How does an antibody grip a helical surface where charged and oily side chains lie close together? The site on this target, an HTH marR-type domain-containing protein from Thermogymnomonas acidicola, mixes glutamates and arginines with tyrosines and aliphatic residues. Covering a nonpolar group usually pays, while covering a charge is costly unless something replaces its water.

The target sequence is: MIAVLREGSDVEPINIWRLYSRTWKKWYRCVERNLSSLGLGVNDYSTIRILSEEGECNMAYLAEMLHVSQGWMTGLIDKLEERGLVRRVRGDEDRRVIKIAITDLGRQTFEKARETHMRFVEKSLKSFSKEELREFYRLIEKLSENIDEISQ

The starting antibody Fv is: VH: EVQLVESGGGLVQPGGSLRLSCVASGFIFSKNAMNWVRQAPGKGLEWLSYINSLGAIIYYADSVKGRFTISRDNAKNSMYLQMNSLRAEDTAVYYCVRVRELNFIFGSIRLLVSWGQGTLVTVSS VL: DIVMTQSPLSLPVTPGEPASISCRSSQSLLKNGTTYFDWYLQKPGQSPQLLIYLAVIRKSGVPDRFSGSGSGTDFTLKISRVEAEDVGVYYCMQSVKGYTFGQGTRLEIK

A model of the two together, with the target as the first chain:
């Protein structure tokens, strides 16, 4: 008798990882497609979101948040600046520090993309109850914390 | 186990200065933002300052802006609060607080997940 | 500039009975699809501890007799059946702009 996924403590960890990985890739691909229709990659969106929510940020912080090298981040910022979505500015406290700021056009682009993205996410989760969403979030956060502890 | 150990509290006269330290263990310090939060005796909680994981983004509460300076040394797993021009109303227990930033589809959520035991600062003549 | 107002400030309860704490924000805490609102408990002689985040998510290890609700500007923490270990001061907090705590609600056993 071959056991497949079961509710409760008998679920094999490797099968949780396999399902999660496949499902995330599906979700991510849809997000990429939706953003692409607005001329944005996922990292473009994340960059203008961070700048909109947190204000001016230096390159090192943005690279850390996106999990990319600073060289890669510089190339992305160059492209966003060419499109008029962001601009380089000097820091108020230390003018040797170069910060990245969102422009008015960047903010408008972000708001349009955010609306599209949030509608898709809401639709993709619509069959979940409120209690299921709370538990799903809590379990994902628990996994994230466990990974951080292992990677010390 | 996550541990945050504050030190450097004590008695200081008004107008004086004091430097608080916080030593962290049990998590990757350089991947976590940090806060200082204080609690005056018998009073509620007051956030004072935030510093992100790289020390590139710093915020202060208006009550301490210009007088307090937050900093961190990721090589030493340590955070600091330099307090200048101290006043009687700065008397409080000062907590070092770990901020866990959760990125969900490139969103940022900041949770105050671990608190030290606090160090007492008393500003009195 | 965001003010967090808790009520009541003092809450004597009988063990086994429910308790409810309200918190009102002077501005919406919903920003880009996220509600930046948390609940903290400071037990006597202890440091504060996180109970509920994103208004509704219980931290790991928090008993399910605790529940959070609300959105926008009005938030509620409920304890379905108060136990002796629940005594302490409950703080709400916003994290949209800096961090602002409510005044605290002292929960005591009658």
């Amino acid at each position: 008798m071959i056991a497949v996924l079961r509710e409760g403590s008998d679920v094999e960890p490797i099968n949780i990882w396999r399902l999660y990985s496949r499902t995330w890739k599906k979700w991510y691909r849809c997000v990429e497609r939706n953003l692409s229709s607005l001329g944005l990659g996922v990292n473009d969106y994340s960059t203008i979101r961070i700048l909109s929510e947190e204000g001016e940020c230096n390159m090192a912080y943005l690279a850390e948040m996106l999990h990319v090298s600073q060289g890669w981040m510089t190339g992305l910022i160059d492209k966003l600046e060419e499109r008029g979505l962001v601009r380089r500015v000097r820091g108020d406290e230390d003018r040797r520090v170069i910060k990245i700021a969102i422009t008015d056009l960047g903010r408008q682009t972000f708001e349009k993309a955010r609306e599209t993205h949030m509608r898709f996410v809401e639709k993709s989760l619509k069959s979940f109850s409120k209690e299921e969403l709370r538990e799903f979030y809590r379990l994902i956060e628990k996994l994230s914390e466990n990974i951080d502890e292992i990677s010390q | 186990e996550v541990q945050l150990v504050e030190s450097g509290g004590g008695l200081v006269q008004p107008g004086g200065s004091l430097r608080l330290s916080c030593v962290a263990s049990g998590f990757i310090f350089s991947k976590n933002a940090m806060n200082w939060v204080r609690q005056a005796p018998g009073k509620g909680l007051e956030w004072l300052s935030y510093i992100n994981s790289l020390g590139a983004i710093i915020y202060y509460a208006d009550s301490v802006k210009g007088r307090f300076t937050i900093s961190r040394d990721n090589a030493k797993n340590s955070m600091y609060l330099q307090m200048n021009s101290l006043r009687a109303e700065d008397t409080a227990v000062y907590y070092c607080v770990r901020v866990r930033e959760l990125n969900f589809i490139f969103g940022s959520i900041r949770l105050l997940v671990s608190w030290g035991q606090g160090t007492l600062v008393t500003v009195s003549s | 500039d965001i003010v967090m107002t808790q009520s009541p400030l003092s809450l004597p309860v009988t063990p086994g009975e429910p308790a409810s704490i309200s918190c009102r924000s002077s501005q919406s805490l919903l920003k880009n699809g996220t509600t930046y609102f948390d609940w903290y408990l400071q037990k006597p002689g202890q440091s504060p501890q996180l109970l509920i985040y994103l208004a509704v998510i219980r931290k790991s290890g928090v008993p399910d007799r605790f529940s959070g609700s609300g959105s926008g500007t009005d938030f509620t923490l409920k304890i379905s059946r108060v136990e002796a270990e629940d005594v302490g001061v409950y703080y709400c907090m916003q994290s949209v702009k800096g961090y602002t705590f409510g005044q605290g609600t002292r929960l005591e056993i009658k």

All structures and binding outcomes here come from computation, and none has been measured. HC and LC mark the antibody's heavy and light chains, each numbered sequentially rather than by an antibody convention. Each candidate is made from, and compared with, the best design so far, called the reference.

## HC F27L and S53T

What happens when F27L in HC CDR1 is paired with S53T in HC CDR2? The candidate is about level by the score, and neither change is kept. HC T53 gains a hydrogen bond to target E64, and LC S60 gains one to target E145. Meanwhile, HC position 27 loses its backbone hydrogen bond to target Q152, and LC I57 comes away from target R134. The gains and losses may simply cancel.

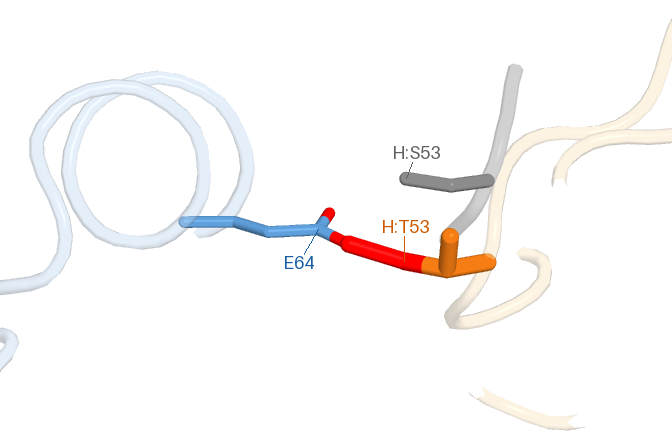
HC S53T is shown near target E64, with the old side chain gray, the new one orange and the target blue. The close-ups each come from a single predicted structure, whose polar contacts are dashed; the description keeps to bonds found in a majority of the models.

## HC I57L and R100F

How does the antibody fare with I57L in HC CDR2 and R100F in HC CDR3? It is strongly disfavored by the calculation, so the reference stands. In the reference, HC I57 rests against target Y61, while HC R100 forms salt bridges with target E141 and D148 and a hydrogen bond with S144. The candidate cannot be placed reliably on the target. A phenyl ring among carboxylates is a plausible cause, though neither change is tested alone.

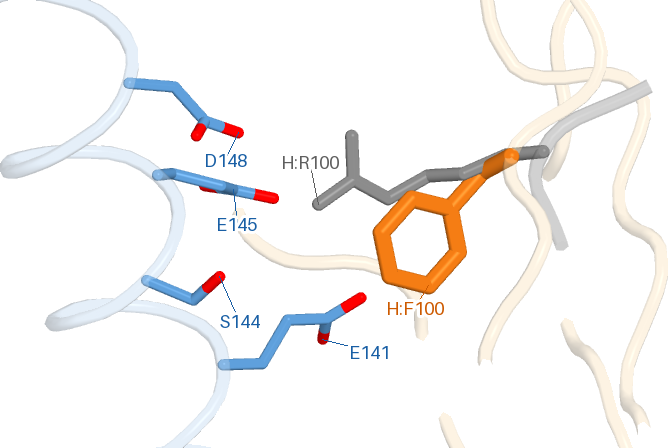
HC R100F is shown with target E141, S144, E145 and D148.

## LC G33K

What does G33K, in LC CDR1, do by itself? The modelled interface deteriorates sharply, and the change is dropped. LC G33 only grazes target M118, and with lysine there the prediction yields no dependable binding arrangement. Glycine needs little room and permits unusual backbone angles, so a long, charged replacement may crowd the site or distort the loop.

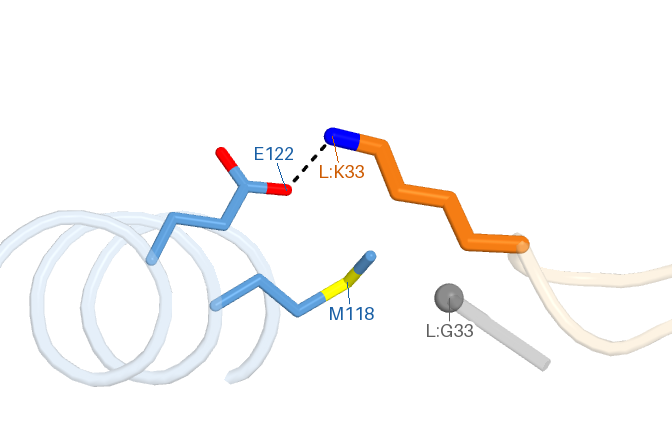
LC G33K is shown with target M118 and E122.

## HC I109V

Suppose I109V removes a single carbon from HC CDR3: what follows? The candidate is inferior by the score, and isoleucine stays. HC I109 brushes target Y137, whereas the shorter valine makes no lasting contact. That suggests the extra reach is useful, although so faint a contact may not be the whole explanation.

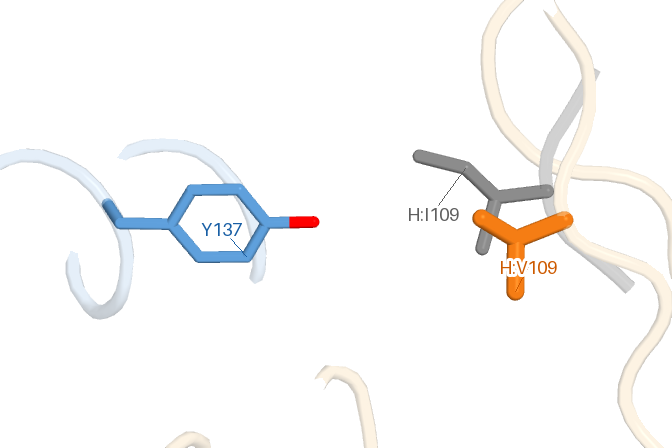
HC I109V is shown beside target Y137.

## HC L112H

And if L112H puts a polar ring into HC CDR3? The modelled interface improves, and this candidate becomes the reference. The leucine has no consistent partner, but HC H112 hydrogen-bonds to target E141 and E145 and lies against E145. Elsewhere, HC A56 settles onto target Y61. Histidine can donate hydrogen bonds to carboxylates, which leucine cannot, and this probably explains why it suits the acidic helix.

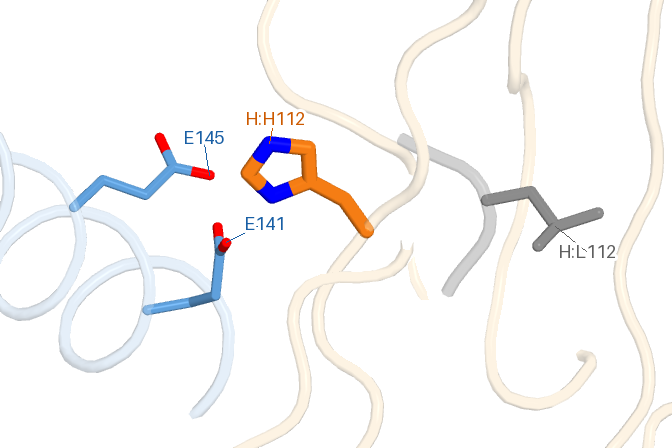
HC L112H is shown with target E141 and E145, the old binder laid onto the new pose.

## HC R100S and R110K

What comes of replacing two HC CDR3 arginines, through R100S and R110K? The calculation sees little difference, and the reference is retained. HC S100 gives up the arginine's links to target E141, S144 and D148. HC K110 loses a glancing contact with target Y137, against which HC I109 now packs. Salt bridges can look more valuable than they are, perhaps because forming them strips water from both charges. Compensation from the new packing is also possible.

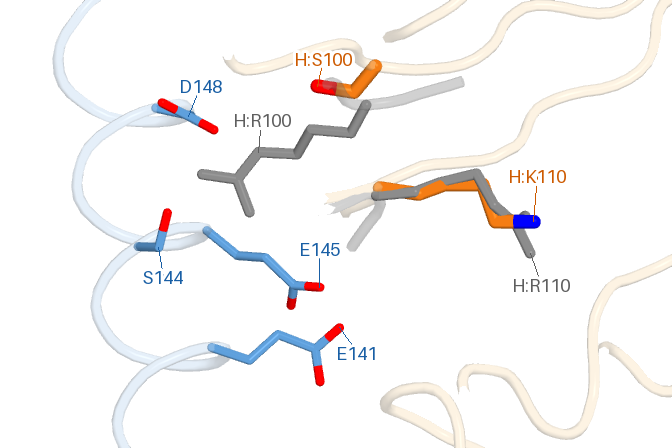
HC R100S and R110K are shown with target E141, S144, E145 and D148.

## HC R100K

What about HC R100K alone, which keeps the positive charge? The result is again roughly a tie, so arginine remains. Lysine preserves the salt bridge to target D148 but not the links to E141 and S144, and HC N52 gains a hydrogen bond to target Y61. Together with the serine candidate, this suggests that the arginine's full network is dispensable in this reference.

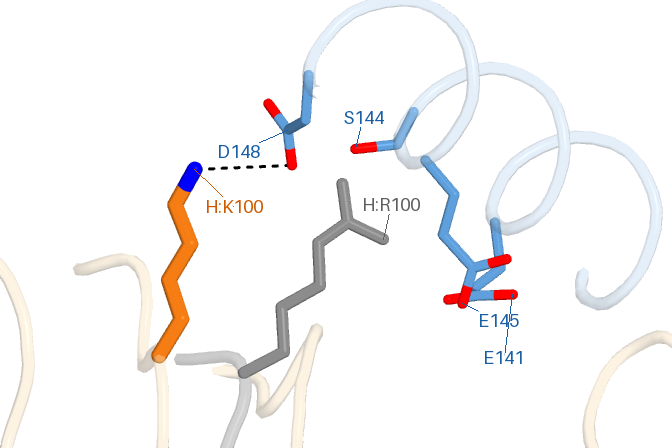
HC R100K is shown with target E141, S144, E145 and D148.

## HC F104H and I105P

How do the neighboring changes F104H and I105P play out in HC CDR3? The candidate is far superior by the score and becomes the reference, carrying both forward with HC H112.

Both positions keep their backbone hydrogen bonds to target R49. HC I105 lies against target Y28, V42 and S46, and proline retains only V42. However, HC F106 now reaches V42 too, and HC R100 gains a salt bridge to target E145. Proline restricts the backbone and may hold the loop in a shape that seats HC F106, while histidine may tolerate solvent better than phenylalanine. Since the changes arrive together, neither can claim the credit.

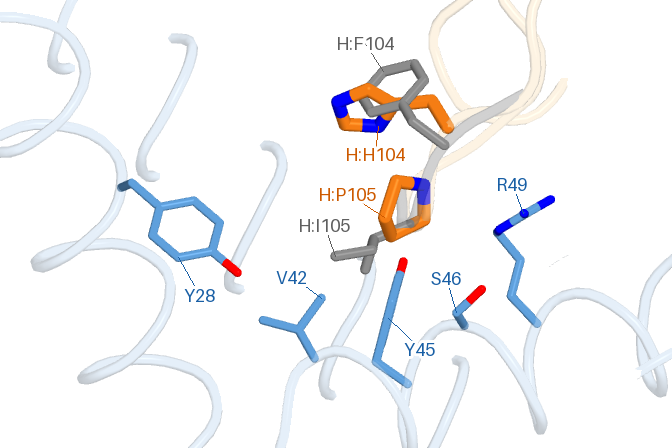
HC I105P and F104H are shown with target Y28, V42, Y45, S46 and R49.

## HC F106Y

What difference does the added hydroxyl of F106Y make in HC CDR3? The candidate is disfavored by the calculation and set aside. HC F106 nestles among target V31, L35, V42, Y45 and H117, a largely nonpolar pocket. Tyrosine trades that packing for a backbone hydrogen bond to target R49, and the antibody shifts.

HC L102 now meets target Y137 and E141, and LC K59 pairs with E141. In exchange, HC R100 loses its salt bridge to target E145, HC P105 its packing on V42, and HC H112 its hydrogen bond to E141. The pocket probably accommodates a hydroxyl poorly.

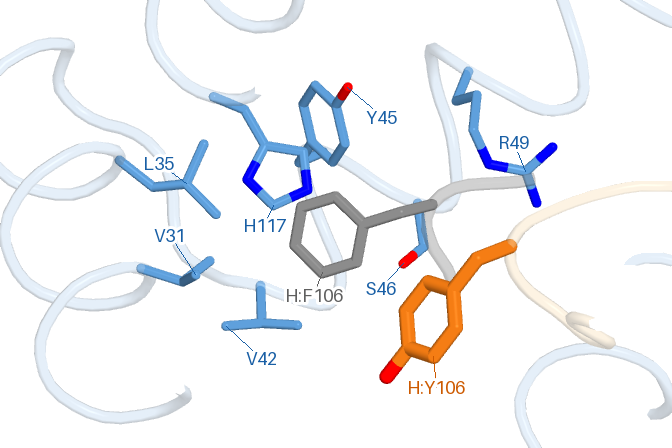
HC F106Y is shown with target V31, L35, V42, Y45, S46, R49 and H117.

## HC N52Y and LC V56E

Where do N52Y in HC CDR2 and V56E in LC CDR2 lead? The modelled interface deteriorates greatly, and both are discarded. Unlike the asparagine, HC Y52 lies against target E64 and M65. LC E56 replaces valine's packing on target R134 with a salt bridge, while LC I57 loses its contact with R134. These contacts do not readily explain so large a decline. Covering the acid E64 with a ring may be costly, as may losing nonpolar packing along R134.

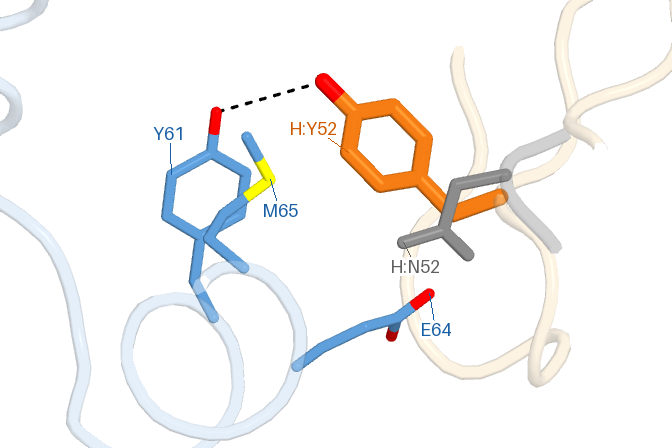
HC N52Y is shown with target Y61, E64 and M65, the old binder laid onto the new pose.

## HC L54G and F106E

What results from L54G in HC CDR2 together with F106E in HC CDR3? The candidate is far inferior by the score, and the reference holds. Glycine has no side chain to rest on target E64. HC E106 touches and hydrogen-bonds to target H117 but abandons the rest of the pocket. HC H104 also loses its backbone bond to target R49, though HC R100 gains a hydrogen bond to the backbone of target S144. A charge at an oily pocket is the likely liability, but the glycine may contribute.

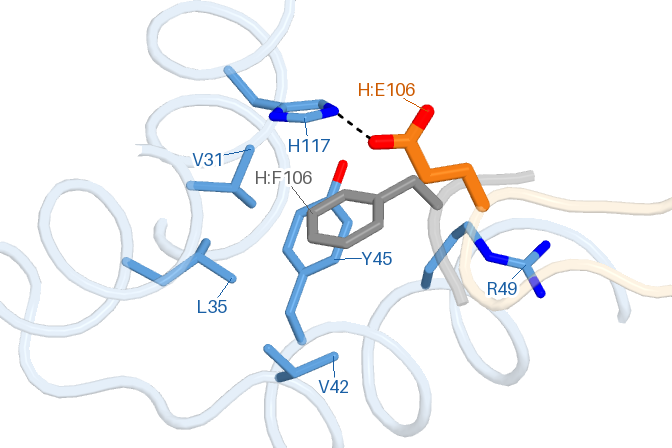
HC F106E is shown with target V31, L35, V42, Y45, R49 and H117.

## HC F27Y

How is a hydroxyl received in HC CDR1, as F27Y? The modelled interface is about as good as before, and phenylalanine stays. In this reference HC F27 only skims target Q152, and tyrosine finds no regular partner. There seems to be little at stake at this edge of the site.

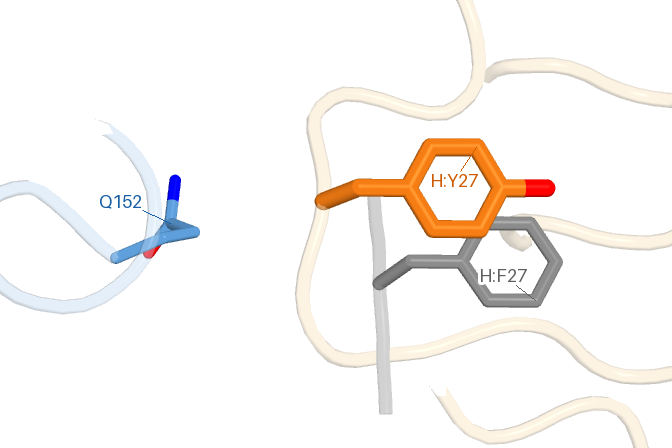
HC F27Y is shown near target Q152.

## HC P105F and F106Y

What if HC CDR3 takes P105F and F106Y at once? The pair is heavily disfavored by the calculation and is not adopted. HC F105 lies against target Y28 and V42, with backbone hydrogen bonds to S46 and R49, and HC R100 bonds to the backbone of target S144. HC Y106 stays in the pocket but loses target V42. Added contacts evidently guarantee nothing: losing proline's constraint may compound the cost of tyrosine, already seen alone.

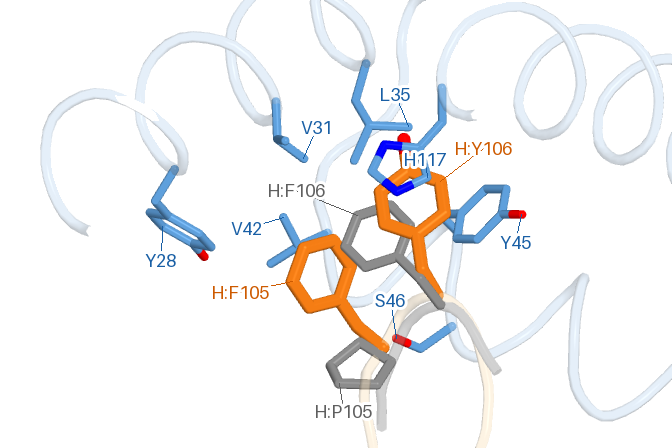
HC F106Y and P105F are shown with target Y28, V31, L35, V42, Y45, S46 and H117.

## HC I57T and LC K97S

What do two small polar residues bring, through I57T in HC CDR2 and K97S in LC CDR3? The calculation has no clear preference, and the reference continues. HC T57 loses isoleucine's contact with target Y61, while LC position 97 has no persistent partner in either form. The packing on Y61 therefore appears to contribute little.

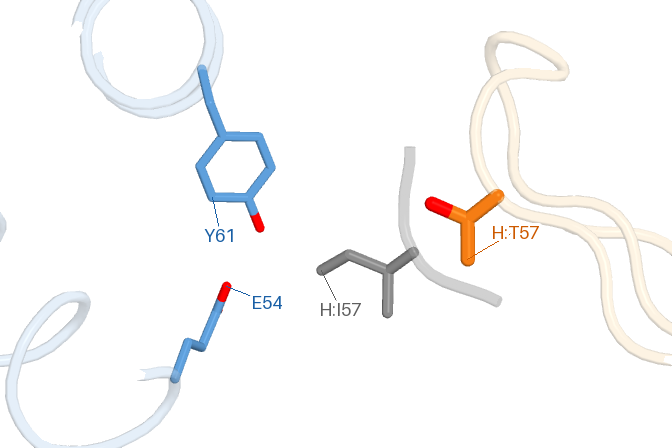
HC I57T is shown with target E54 and Y61.

## HC L54I

What is the effect of moving a side-chain branch, as L54I does in HC CDR2? The candidate is comparable by the score, and leucine is kept. Both isomers rest against target E64, so this contact seems indifferent to their precise shape.

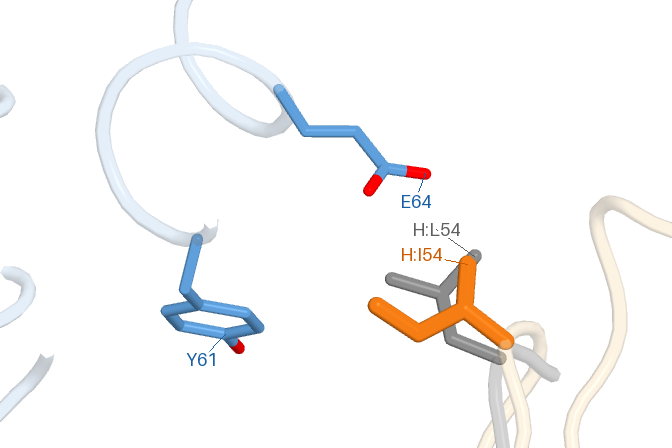
HC L54I is shown with target Y61 and E64.

## HC R100D and G107M

How does HC CDR3 respond to R100D with G107M? The modelled interface deteriorates severely, and neither change goes forward. Aspartate loses the arginine's salt bridges to target E145 and D148, while target E141 loses its packing with HC L111 and its hydrogen bond with HC H112. HC M107, like the glycine, only grazes target R49. Since serine is tolerated at HC position 100 in an earlier reference, repulsion between acids is a likelier cause than the missing bridges alone. Methionine may also strain the loop.

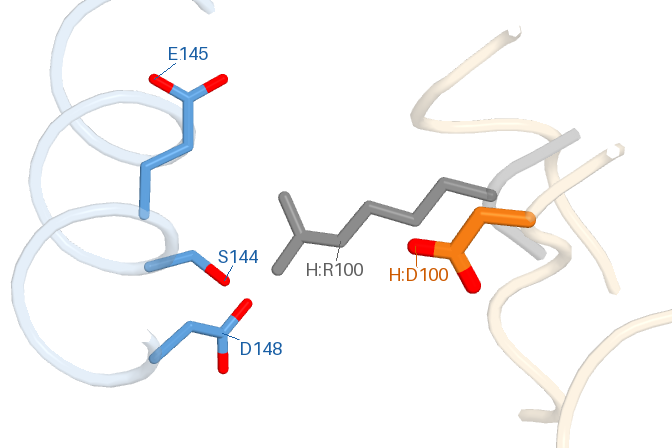
HC R100D is shown with target S144, E145 and D148.

## HC I28T

What happens with I28T in HC CDR1? The candidate is essentially even by the score, leaving the reference in place. HC I28 leans on target Q152, and the smaller, more polar threonine lets that contact go. Q152 ends the target chain and may be too mobile to offer much grip.

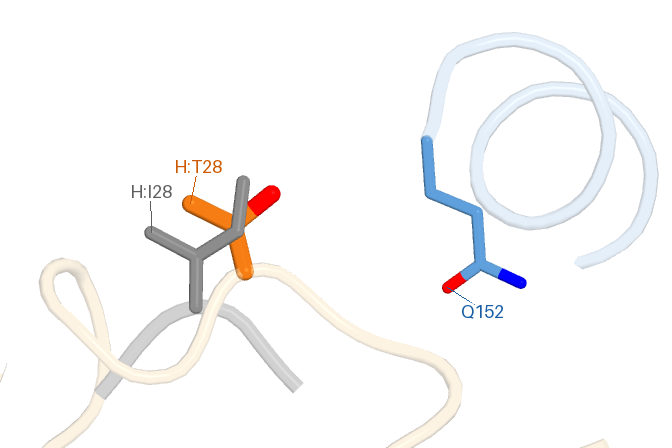
HC I28T is shown near target Q152.

## What this target asks of a binder

The best design overall carries HC F104H, I105P and L112H. It is far superior to the start by the score, and its interface is predicted with confidence.

Its sequence is: VH: EVQLVESGGGLVQPGGSLRLSCVASGFIFSKNAMNWVRQAPGKGLEWLSYINSLGAIIYYADSVKGRFTISRDNAKNSMYLQMNSLRAEDTAVYYCVRVRELNHPFGSIRLHVSWGQGTLVTVSS VL: DIVMTQSPLSLPVTPGEPASISCRSSQSLLKNGTTYFDWYLQKPGQSPQLLIYLAVIRKSGVPDRFSGSGSGTDFTLKISRVEAEDVGVYYCMQSVKGYTFGQGTRLEIK

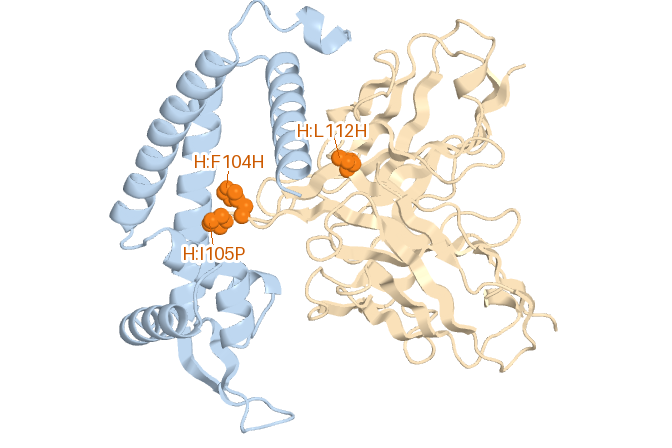
The whole final complex is shown with the target pale blue, the binder pale orange and the side chains that differ from the start as orange spheres.

So what do the predictions favor? Chiefly, they favor an HC CDR3 that serves both the oily and the acidic parts of the site. HC F106 supplies a plain aromatic ring for the pocket of target V31, L35, V42, Y45 and H117. Beside it, HC H104 and P105 are favored as a pair, with backbone hydrogen bonds to target R49. At the acidic helix, HC H112 offers a hydrogen bond to target E141, while HC position 100 accepts arginine, lysine or, in the pairing tried, serine.

The predictions also support keeping glycine at LC position 33 and isoleucine at HC position 109. LC Y53, L54, V56 and I57 cover target R134 and Y137, though none is tested alone. There is more latitude at HC positions 27, 28 and 57, and for a similar aliphatic residue at HC position 54.

The calculation argues against a hydroxyl at HC position 106 and lysine at LC position 33. With less certainty, because the changes come in pairs, it argues against a charge in the pocket, an acid or phenyl ring at HC position 100, replacing HC P105 with an aromatic residue, and combining a bulky HC position 52 with an acidic LC position 56.